# Mutating a minibinder against an E. coli ParB N-terminal domain-containing protein

Target sequence: MIQIRFGDNFNYLETNKLIPSKELLENVKRSHKYHQIVTSIESLGIIEPIIVFYDKDKDVTKILDGHLRVEALKDLGIEKAPCILSSID

Starting minibinder, 79 residues: QSLKELKKYRHEYAIKVLAELFEVLPPSKYKFMFLQYALGKNPDDYGDGGAVDFNSPEDQKKFEDFLKFLRKKVEKRRQ

A model of the two together, with the target as the first chain:
Amino acid sequence: MIQIRFGDNFNYLETNKLIPSKELLENVKRSHKYHQIVTSIESLGIIEPIIVFYDKDKDVTKILDGHLRVEALKDLGIEKAPCILSSID
Amino acid sequence: QSLKELKKYRHEYAIKVLAELFEVLPPSKYKFMFLQYALGKNPDDYGDGGAVDFNSPEDQKKFEDFLKFLRKKVEKRRQ
Repeated sequence: MIQIRFGDNFNYLETNKLIPSKELLENVKRSHKYHQIVTSIESLGIIEPIIVFYDKDKDVTKILDGHLRVEALKDLGIEKAPCILSSID
Repeated sequence: QSLKELKKYRHEYAIKVLAELFEVLPPSKYKFMFLQYALGKNPDDYGDGGAVDFNSPEDQKKFEDFLKFLRKKVEKRRQ
């Protein structure tokens, strides 16, 4: 039985509410890397959570690591993303 | 709680998940996924040309060593 636990910093968050902290290259979704990410999530599900930071002053959740996986989740229509909340930006 | 520490923790977690999946997934059918983790990288770390080359003897050996590693982890977990 697989049990996934990351303690109190783990949450499922709405994929569409995760804000990139860097600009993605315009053609990144045509890359072999992106295709491999989509295939991995489609076949096995998302194994590694997105690392995010919640900026309470602006009420936004920024992606620290996992930008391509978030895009893959959106393209696959997956509305909730597993996330680990970082205490530092 | 640095980003580097979170990435290490996340990678170790992924290994635990793969060890659990190893018993129900045929690794030969999912070689790409298991090889990615055998190389010590998550999908976000590969570049645009990061397709896995199963014909490389070095990478084939890393894949086989990783499967041996996973088998041992599964056996220890069941004790």

The target was a ParB N-terminal domain-containing protein from Escherichia coli, possibly a single domain of it. The site included a helix bearing Lys33, Gln36, Ile37, Ser40 and Leu44, followed by a loop with Ile47 and Glu48. The target also presented hydrophobic Ile2, Ile4 and Phe6 near its N-terminus, and charges at Lys22, Asp65 and Arg69.

All structures and binding effects were computed rather than measured, and may be mistaken. Each round mutated the baseline, meaning the best design up to that point.

## Round 1: Y13V and L18W

Following Y13V and L18W, the complex was predicted to be less stable. Both lay in the binder's first helix, where one removed an aromatic ring and the other added a bulky one. Neither the starting design nor the variant could be placed reliably on the target, so contacts offered no explanation. The starting design remained the baseline.

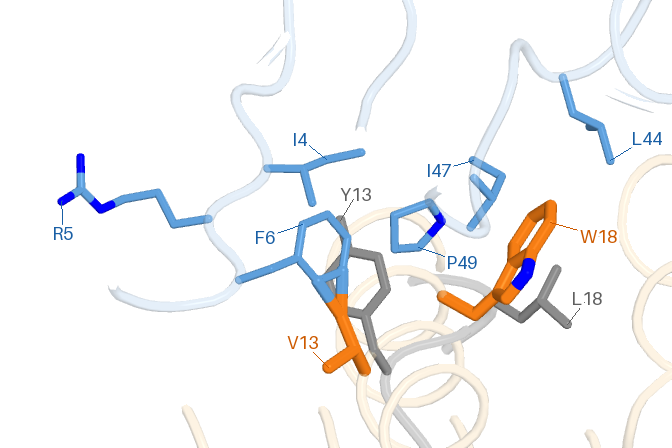
Y13V and L18W with target Ile4, Arg5, Phe6, Leu44, Ile47 and Pro49, showing old side chains in gray, new ones in orange and target residues in blue. Here and below, any dashes link polar atoms that lie close in one sampled model; only those that persist from model to model count as bonds in the text.

## Round 2: L21I and P43D

Assessed L21I with P43D; the binder outperformed the baseline in the prediction. A defined binding arrangement emerged, with Ile21 in the binder's first helix resting against target Ile4 and Leu44. In the binder's loop, Asp43 made a backbone hydrogen bond to target Lys33, although its charge sat near the similarly negative target Asp65.

Replacing proline may have freed the loop, or isoleucine may have suited the hydrophobic patch, but the effects were not separated. Both mutations were carried forward.

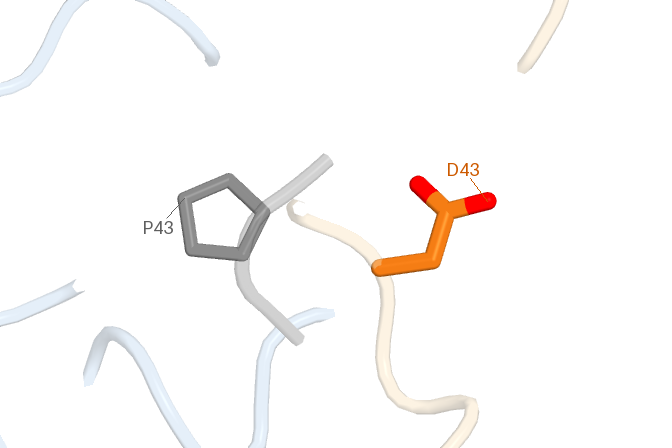
P43D, with the old binder laid onto the new pose and no target residue near enough to draw.

## Round 3: V17Q and A51V

When V17Q and A51V were introduced, predicted binding declined sharply. Binder Val17, in the first helix, had lain against target Ile47, and loop residue Ala51 against target His32 and Lys33. The variant had no dependable placement. A polar amide facing isoleucine was a plausible cost, though this pair alone could not establish it. Both were dropped.

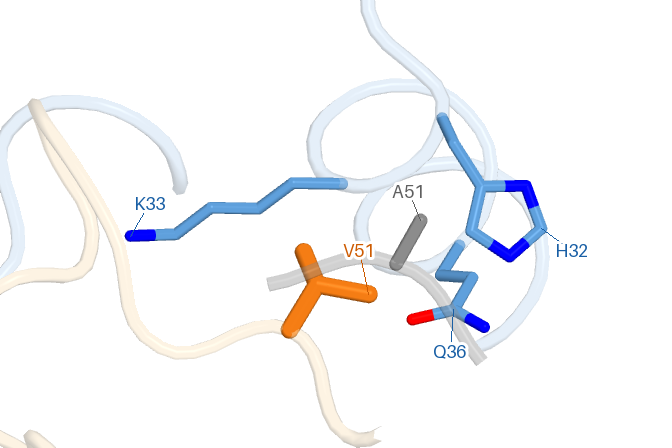
A51V with target His32, Lys33 and Gln36.

## Round 4: L18T and F32Y

The binder with L18T and F32Y was a much weaker predicted hit than the baseline. Binder Leu18 had grazed target Ile47, while Phe32, in the second helix, had leaned on target Thr39. Both mutations put hydroxyls on nonpolar positions, perhaps making them harder to bury, but the variant's position was too uncertain to check. Neither was kept.

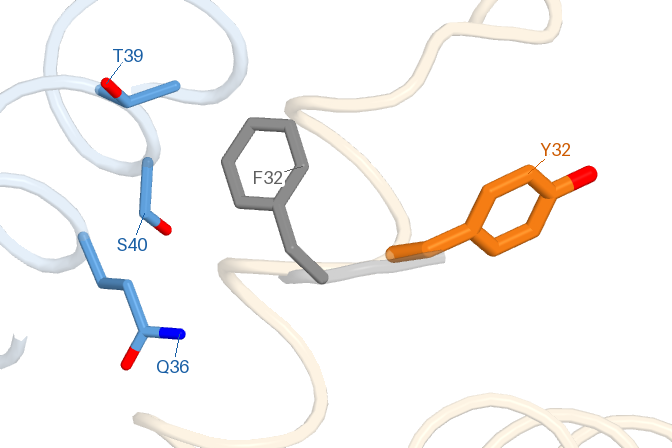
F32Y with target Gln36, Thr39 and Ser40.

## Round 5: Q1A and Q36K

Following Q1A and Q36K, the modelled complex was far less stable. Binder Gln1 had only brushed target Ser86 to Ile88, whereas binder Gln36, in the second helix, had sat against the target's own Gln36. No reliable arrangement survived. A positive charge within the interface seemed the likelier cause, although it was not tested alone. The baseline stood.

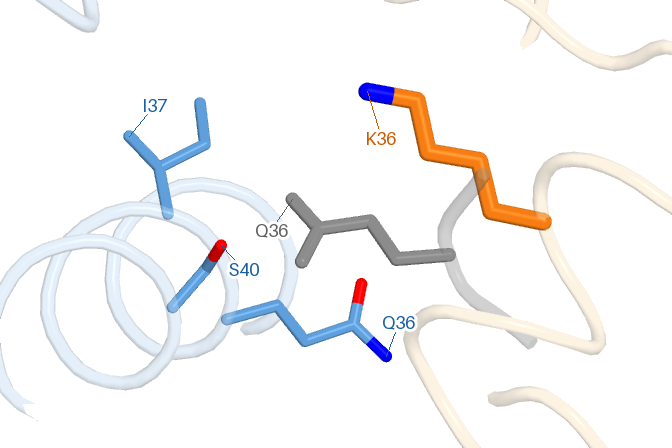
Binder mutation Q36K with target Gln36, Ile37 and Ser40.

## Round 6: Y46G and A51V

Assessed Y46G with A51V; the binder was predicted to perform like the baseline. In the binder's loop, Tyr46 had covered target Leu25 and Val28, while glycine only skimmed target Lys33. Binder Val51 retained the contact with target His32 but not Lys33.

The tyrosine ring therefore appeared dispensable. Tolerance of A51V here also pointed to V17Q as the likelier problem in round 3. Neither mutation was adopted.

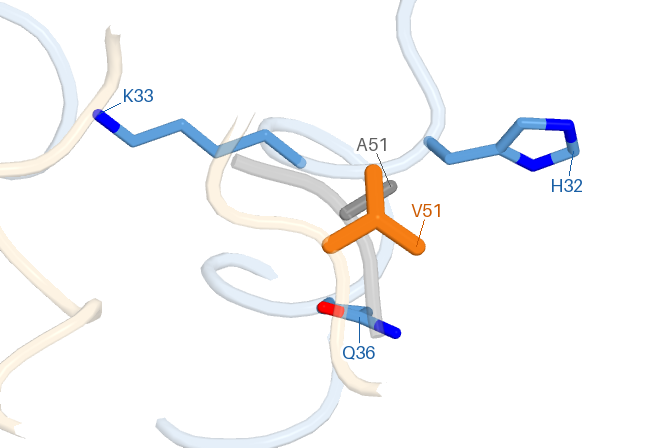
A51V beside target His32, Lys33 and Gln36.

## Round 7: L39F and Y46E

When L39F and Y46E were introduced, predicted binding improved greatly. Leu39, in the binder's second helix, had made no consistent contact. Phe39 reached target Lys33, Gln36 and Ile37, and its backbone hydrogen-bonded to target Arg69. Binder Glu46 gave up the tyrosine's contacts and lightly touched target Lys22.

Elsewhere, binder Arg10 gained a salt bridge and His11 a hydrogen bond to target Glu48, while some packing on target Ser40, Ser43 and Leu44 disappeared. The broad phenyl ring plausibly filled space that leucine could not, though Glu46 may have contributed. Both entered the baseline.

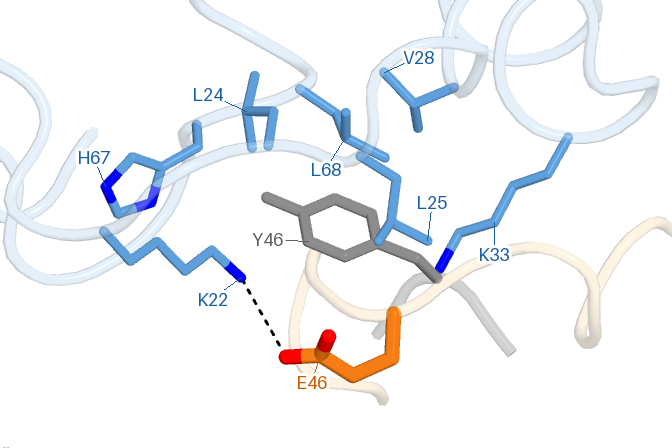
Y46E with target Lys22, Leu24, Leu25, Val28, Lys33, His67 and Leu68.

## Round 8: D43A and G50V

The binder with D43A and G50V was a predicted hit comparable to the baseline. Ala43 removed the binder's negative charge near target Asp65 but made no lasting contact, and neighbouring Asp44 lost its hydrogen bond to target Gly66. Binder Val50, like the loop glycine before it, only grazed target Lys33. Reduced repulsion may have offset the lost contacts. Neither was retained.

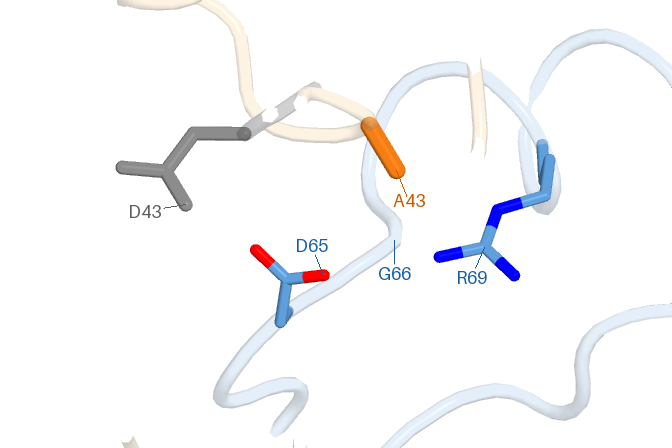
D43A with target Asp65, Gly66 and Arg69.

## Round 9: L18M and V24I

Following L18M and V24I, the computed complex was about equally stable. In the binder's first helix, Met18 lay against target Ile47 as leucine had, and position 24 had no persistent contact with either side chain. These conservative swaps preserved hydrophobic character, which probably explained the tolerance. The baseline was unchanged.

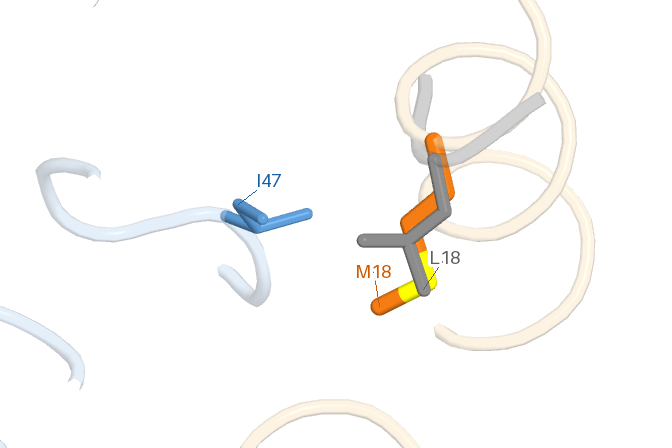
L18M with target Ile47.

## Round 10: K7M and V24F

Assessed K7M with V24F; predicted performance was similar to the baseline. Lys7, in the binder's first helix, had formed a salt bridge with target Asp65. Methionine lost the charge pairing but still touched Asp65 and added target Ile51, possibly an even trade. Binder position 24 found no regular partner even as phenylalanine. Both were set aside.

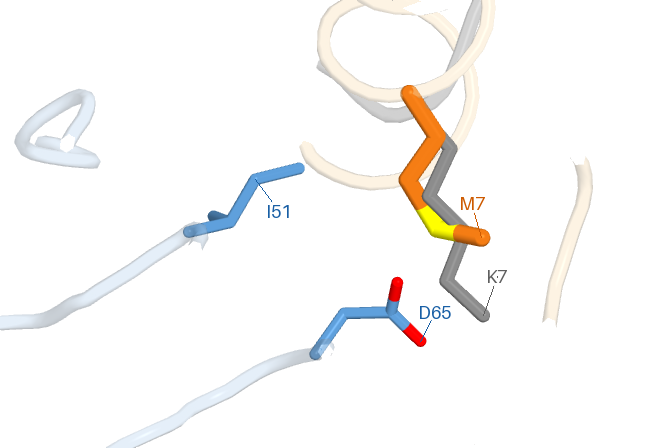
K7M with target Ile51 and Asp65.

## Round 11: L35A and G40L

When L35A and G40L were introduced into the second helix, predicted binding declined. Binder Leu35 had nestled against target Gln36 and Ser40, which alanine scarcely reached. Binder Leu40 pressed on target Ile47, Glu48 and Arg69, where glycine had made little contact, and binder Phe39 lost its contact with target Gln36.

A gap at position 35, crowding at position 40, or both could have outweighed the new packing. Both mutations were dropped.

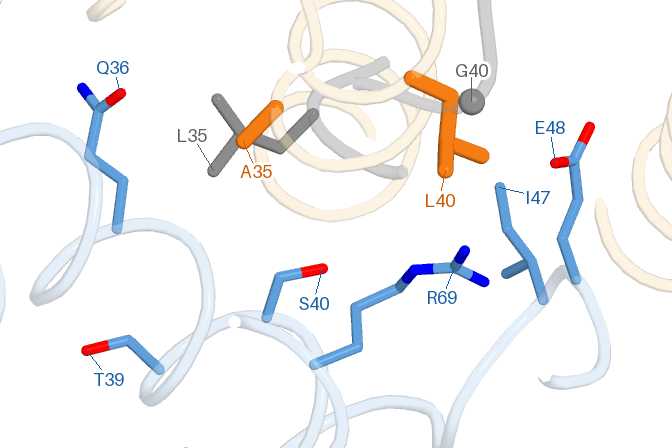
L35A and G40L with target Gln36, Thr39, Ser40, Ile47, Glu48 and Arg69.

## Round 12: A51H and V52N

The binder with A51H and V52N was predicted to be a far weaker hit. In the binder's loop, Ala51 had fitted against target His32 and Lys33, and the Val52 backbone had hydrogen-bonded to target Gln36. The variant could not be positioned with confidence. Histidine may have been too large where valine had been tolerated, or asparagine may have altered the loop's shape. Neither was kept.

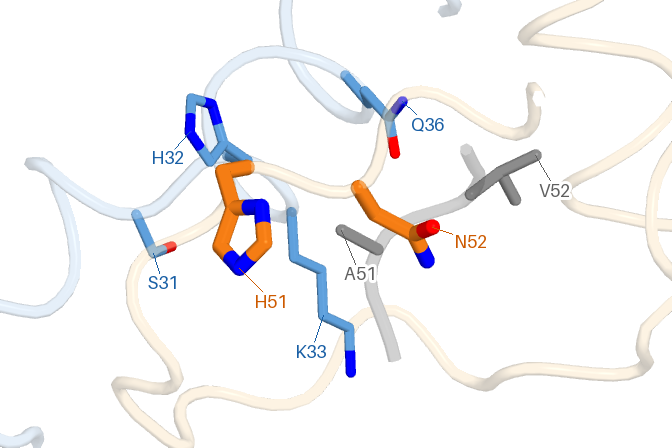
A51H and V52N, with the variant laid onto the earlier design's pose beside target Ser31, His32, Lys33 and Gln36.

## Round 13: H11Q and Y13Q

Following H11Q and Y13Q, predicted stability was about the same. In the binder's first helix, Gln11 lost histidine's hydrogen bond to target Glu48. Gln13 stayed against target Phe6 but lost tyrosine's bond to the backbone of target Arg5. A new salt bridge between binder Asp43 and target Arg69 may have compensated. The baseline stayed as it was.

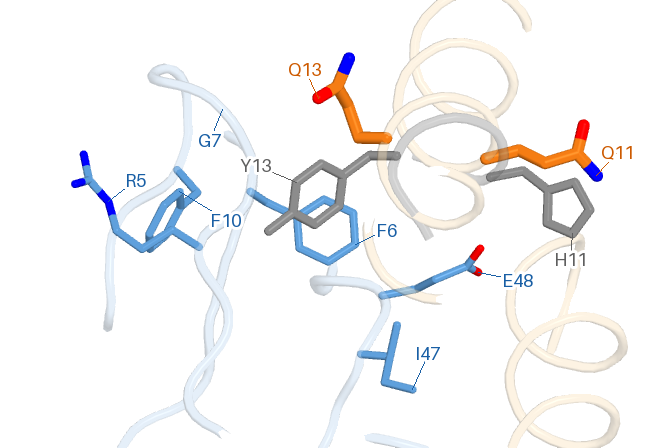
Y13Q and H11Q with target Arg5, Phe6, Gly7, Phe10, Ile47 and Glu48.

## Round 14: I21L and Q36H

Assessed I21L with Q36H; the binder was predicted to outperform the baseline. Binder Gln36 had hydrogen-bonded to the target backbone at Ser40, Gly45 and Ile47. His36 kept the Ser40 and Gly45 bonds, added one to target Glu48, and extended its packing to target Ile41, Leu44 and Glu48. Restored binder Leu21 settled against target Ile2, which isoleucine had only brushed.

Binder Asp43 also gained a salt bridge to target Arg69, while binder Arg10 lost its bridge to target Glu48. Histidine's compact, polar ring seemed suited to a pocket mixing backbone groups with hydrophobic side chains, although its effect was not isolated. Both were carried forward.

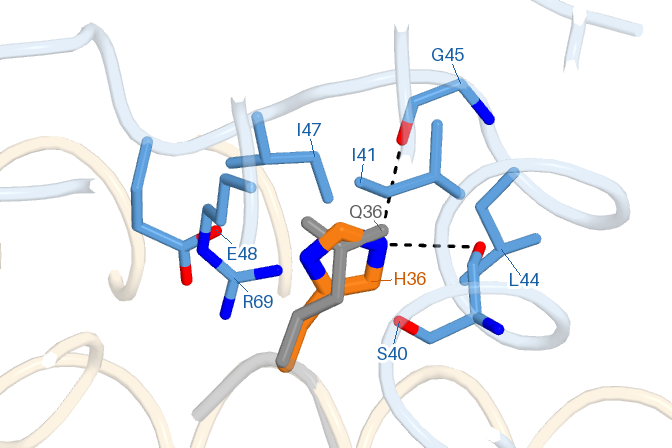
Q36H with target Ser40, Ile41, Leu44, Gly45, Ile47, Glu48 and Arg69.

## Round 15: Y37H and D45S

When Y37H and D45S were introduced, modelled binding held steady. Position 37 in the binder's second helix only skimmed target Glu48 with either ring. In the loop, Ser45 lost the backbone hydrogen bond that Asp45 had made to target Lys33, and binder Glu46 left target Leu24 and Leu25. These contacts appeared to matter little. Neither mutation was adopted.

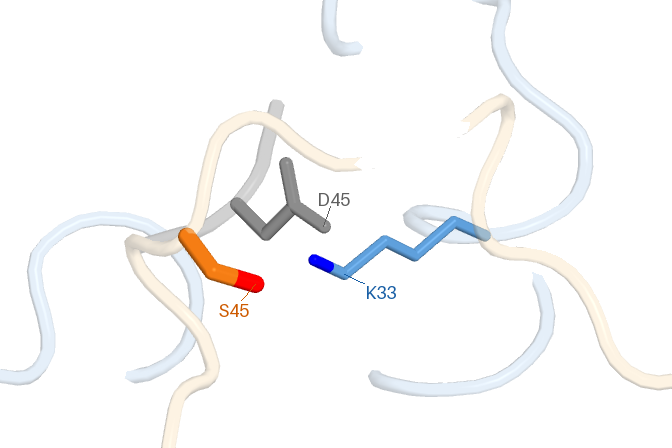
D45S with target Lys33.

## Round 16: F39L and G47N

The binder with F39L and G47N was a much weaker hit in the prediction. Returning binder position 39 to leucine erased its packing against target Lys33, Gln36 and Ile37. Loop residue Asn47 just reached target Lys33, where glycine had had no stable contact. Together with round 7, this supported an anchoring role for Phe39, though losing a flexible glycine could also have hurt. Both were discarded.

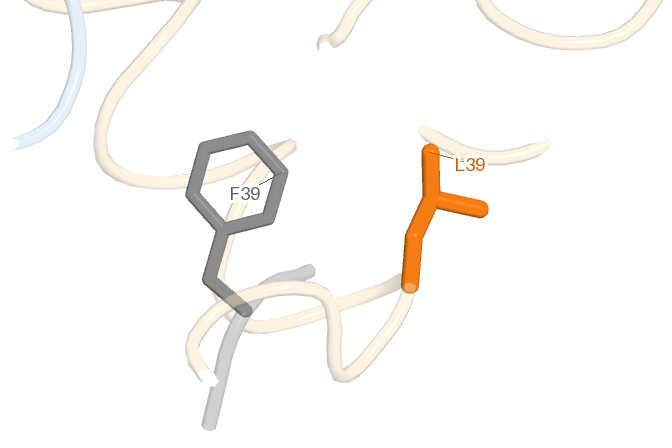
F39L, with the old binder laid onto the new pose and no target residue close enough to show.

## Round 17: L21E and D43E

Following L21E and D43E, the complex was predicted to be about as stable as before. Binder Glu21 still lay against target Ile2, perhaps through its methylene groups. Binder Glu43 preserved the salt bridge to target Arg69 and no longer sat close to target Asp65, while neighbouring loop contacts were lost. Both positions seemed permissive, and the baseline was retained.

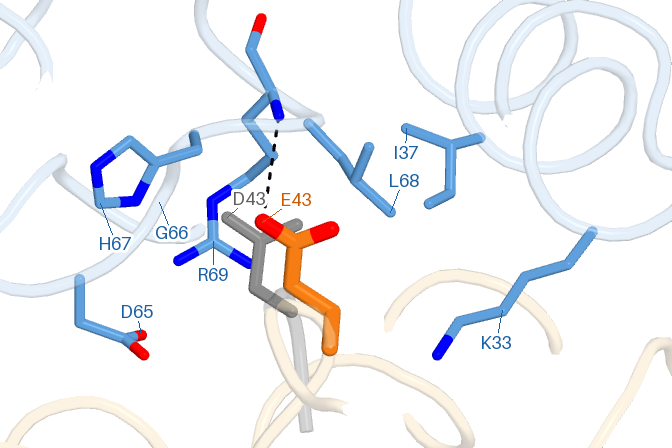
D43E with target Lys33, Ile37 and Asp65 through Arg69.

## Round 18: H36W and D48N

Assessed H36W with D48N; the binder fell far below the baseline in predicted binding. Binder Trp36 touched target Ile47 and Glu48 but lost histidine's hydrogen bonds and its packing against target Ser40, Ile41 and Leu44. In the binder's loop, Asn48 gained a backbone hydrogen bond to target Lys33, which aspartate had only grazed. The indole was probably too large for the pocket, although D48N could not be ruled out. Neither was kept.

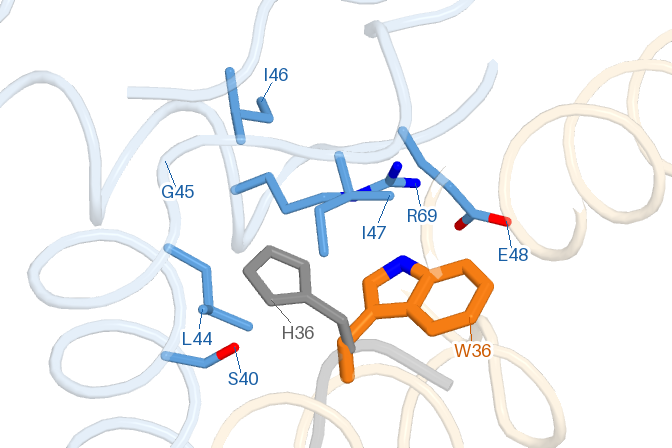
H36W with target Ser40, Leu44 through Glu48, and Arg69.

## The resulting design

The best design came from round 14 and was predicted to bind far better than the start. It carried Q36H, L39F, P43D and Y46E, with position 21 back at its original leucine.

Final sequence: QSLKELKKYRHEYAIKVLAELFEVLPPSKYKFMFLHYAFGKNDDDEGDGGAVDFNSPEDQKKFEDFLKFLRKKVEKRRQ

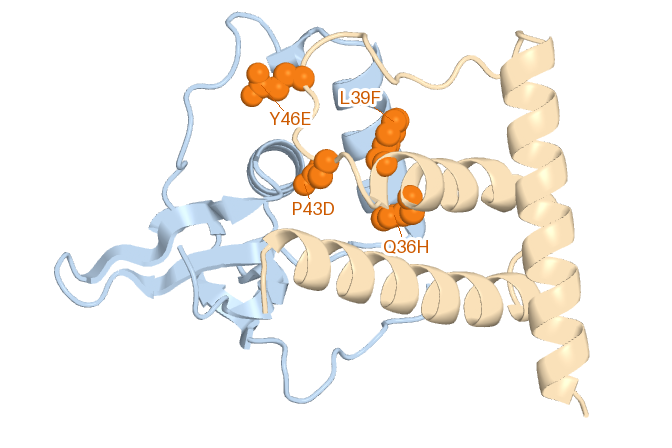
The whole final complex, with the target in pale blue, the binder in pale orange and side chains that differ from the start as orange spheres.

## What the target wants from a binder

The predictions favored a second helix with a compact, hydrogen-bonding ring at position 36 and an aromatic ring at 39. Binder His36 fitted between target Ser40 and Glu48, while Phe39 covered target Lys33, Gln36 and Ile37. Hydrophobic binder Phe32 and Leu35 lined the same target helix, and binder Val17 and Leu18 met target Ile47. Because mutations came in pairs, these individual roles remained inferences.

In the favored loop, binder Asp43 and Glu46 paired with target Arg69 and Lys22, respectively, though neither charge was shown to be essential. Alanine or valine was accommodated at binder position 51, and positions 7, 11, 24, 37 and 45 tolerated the substitutions tried.

The predictions disfavored variants with lysine or tryptophan at binder position 36, leucine at 39, or more polar residues at 17, 18 and 32. They also argued against shrinking Leu35 while enlarging Gly40, and against combining histidine at 51 with asparagine at 52.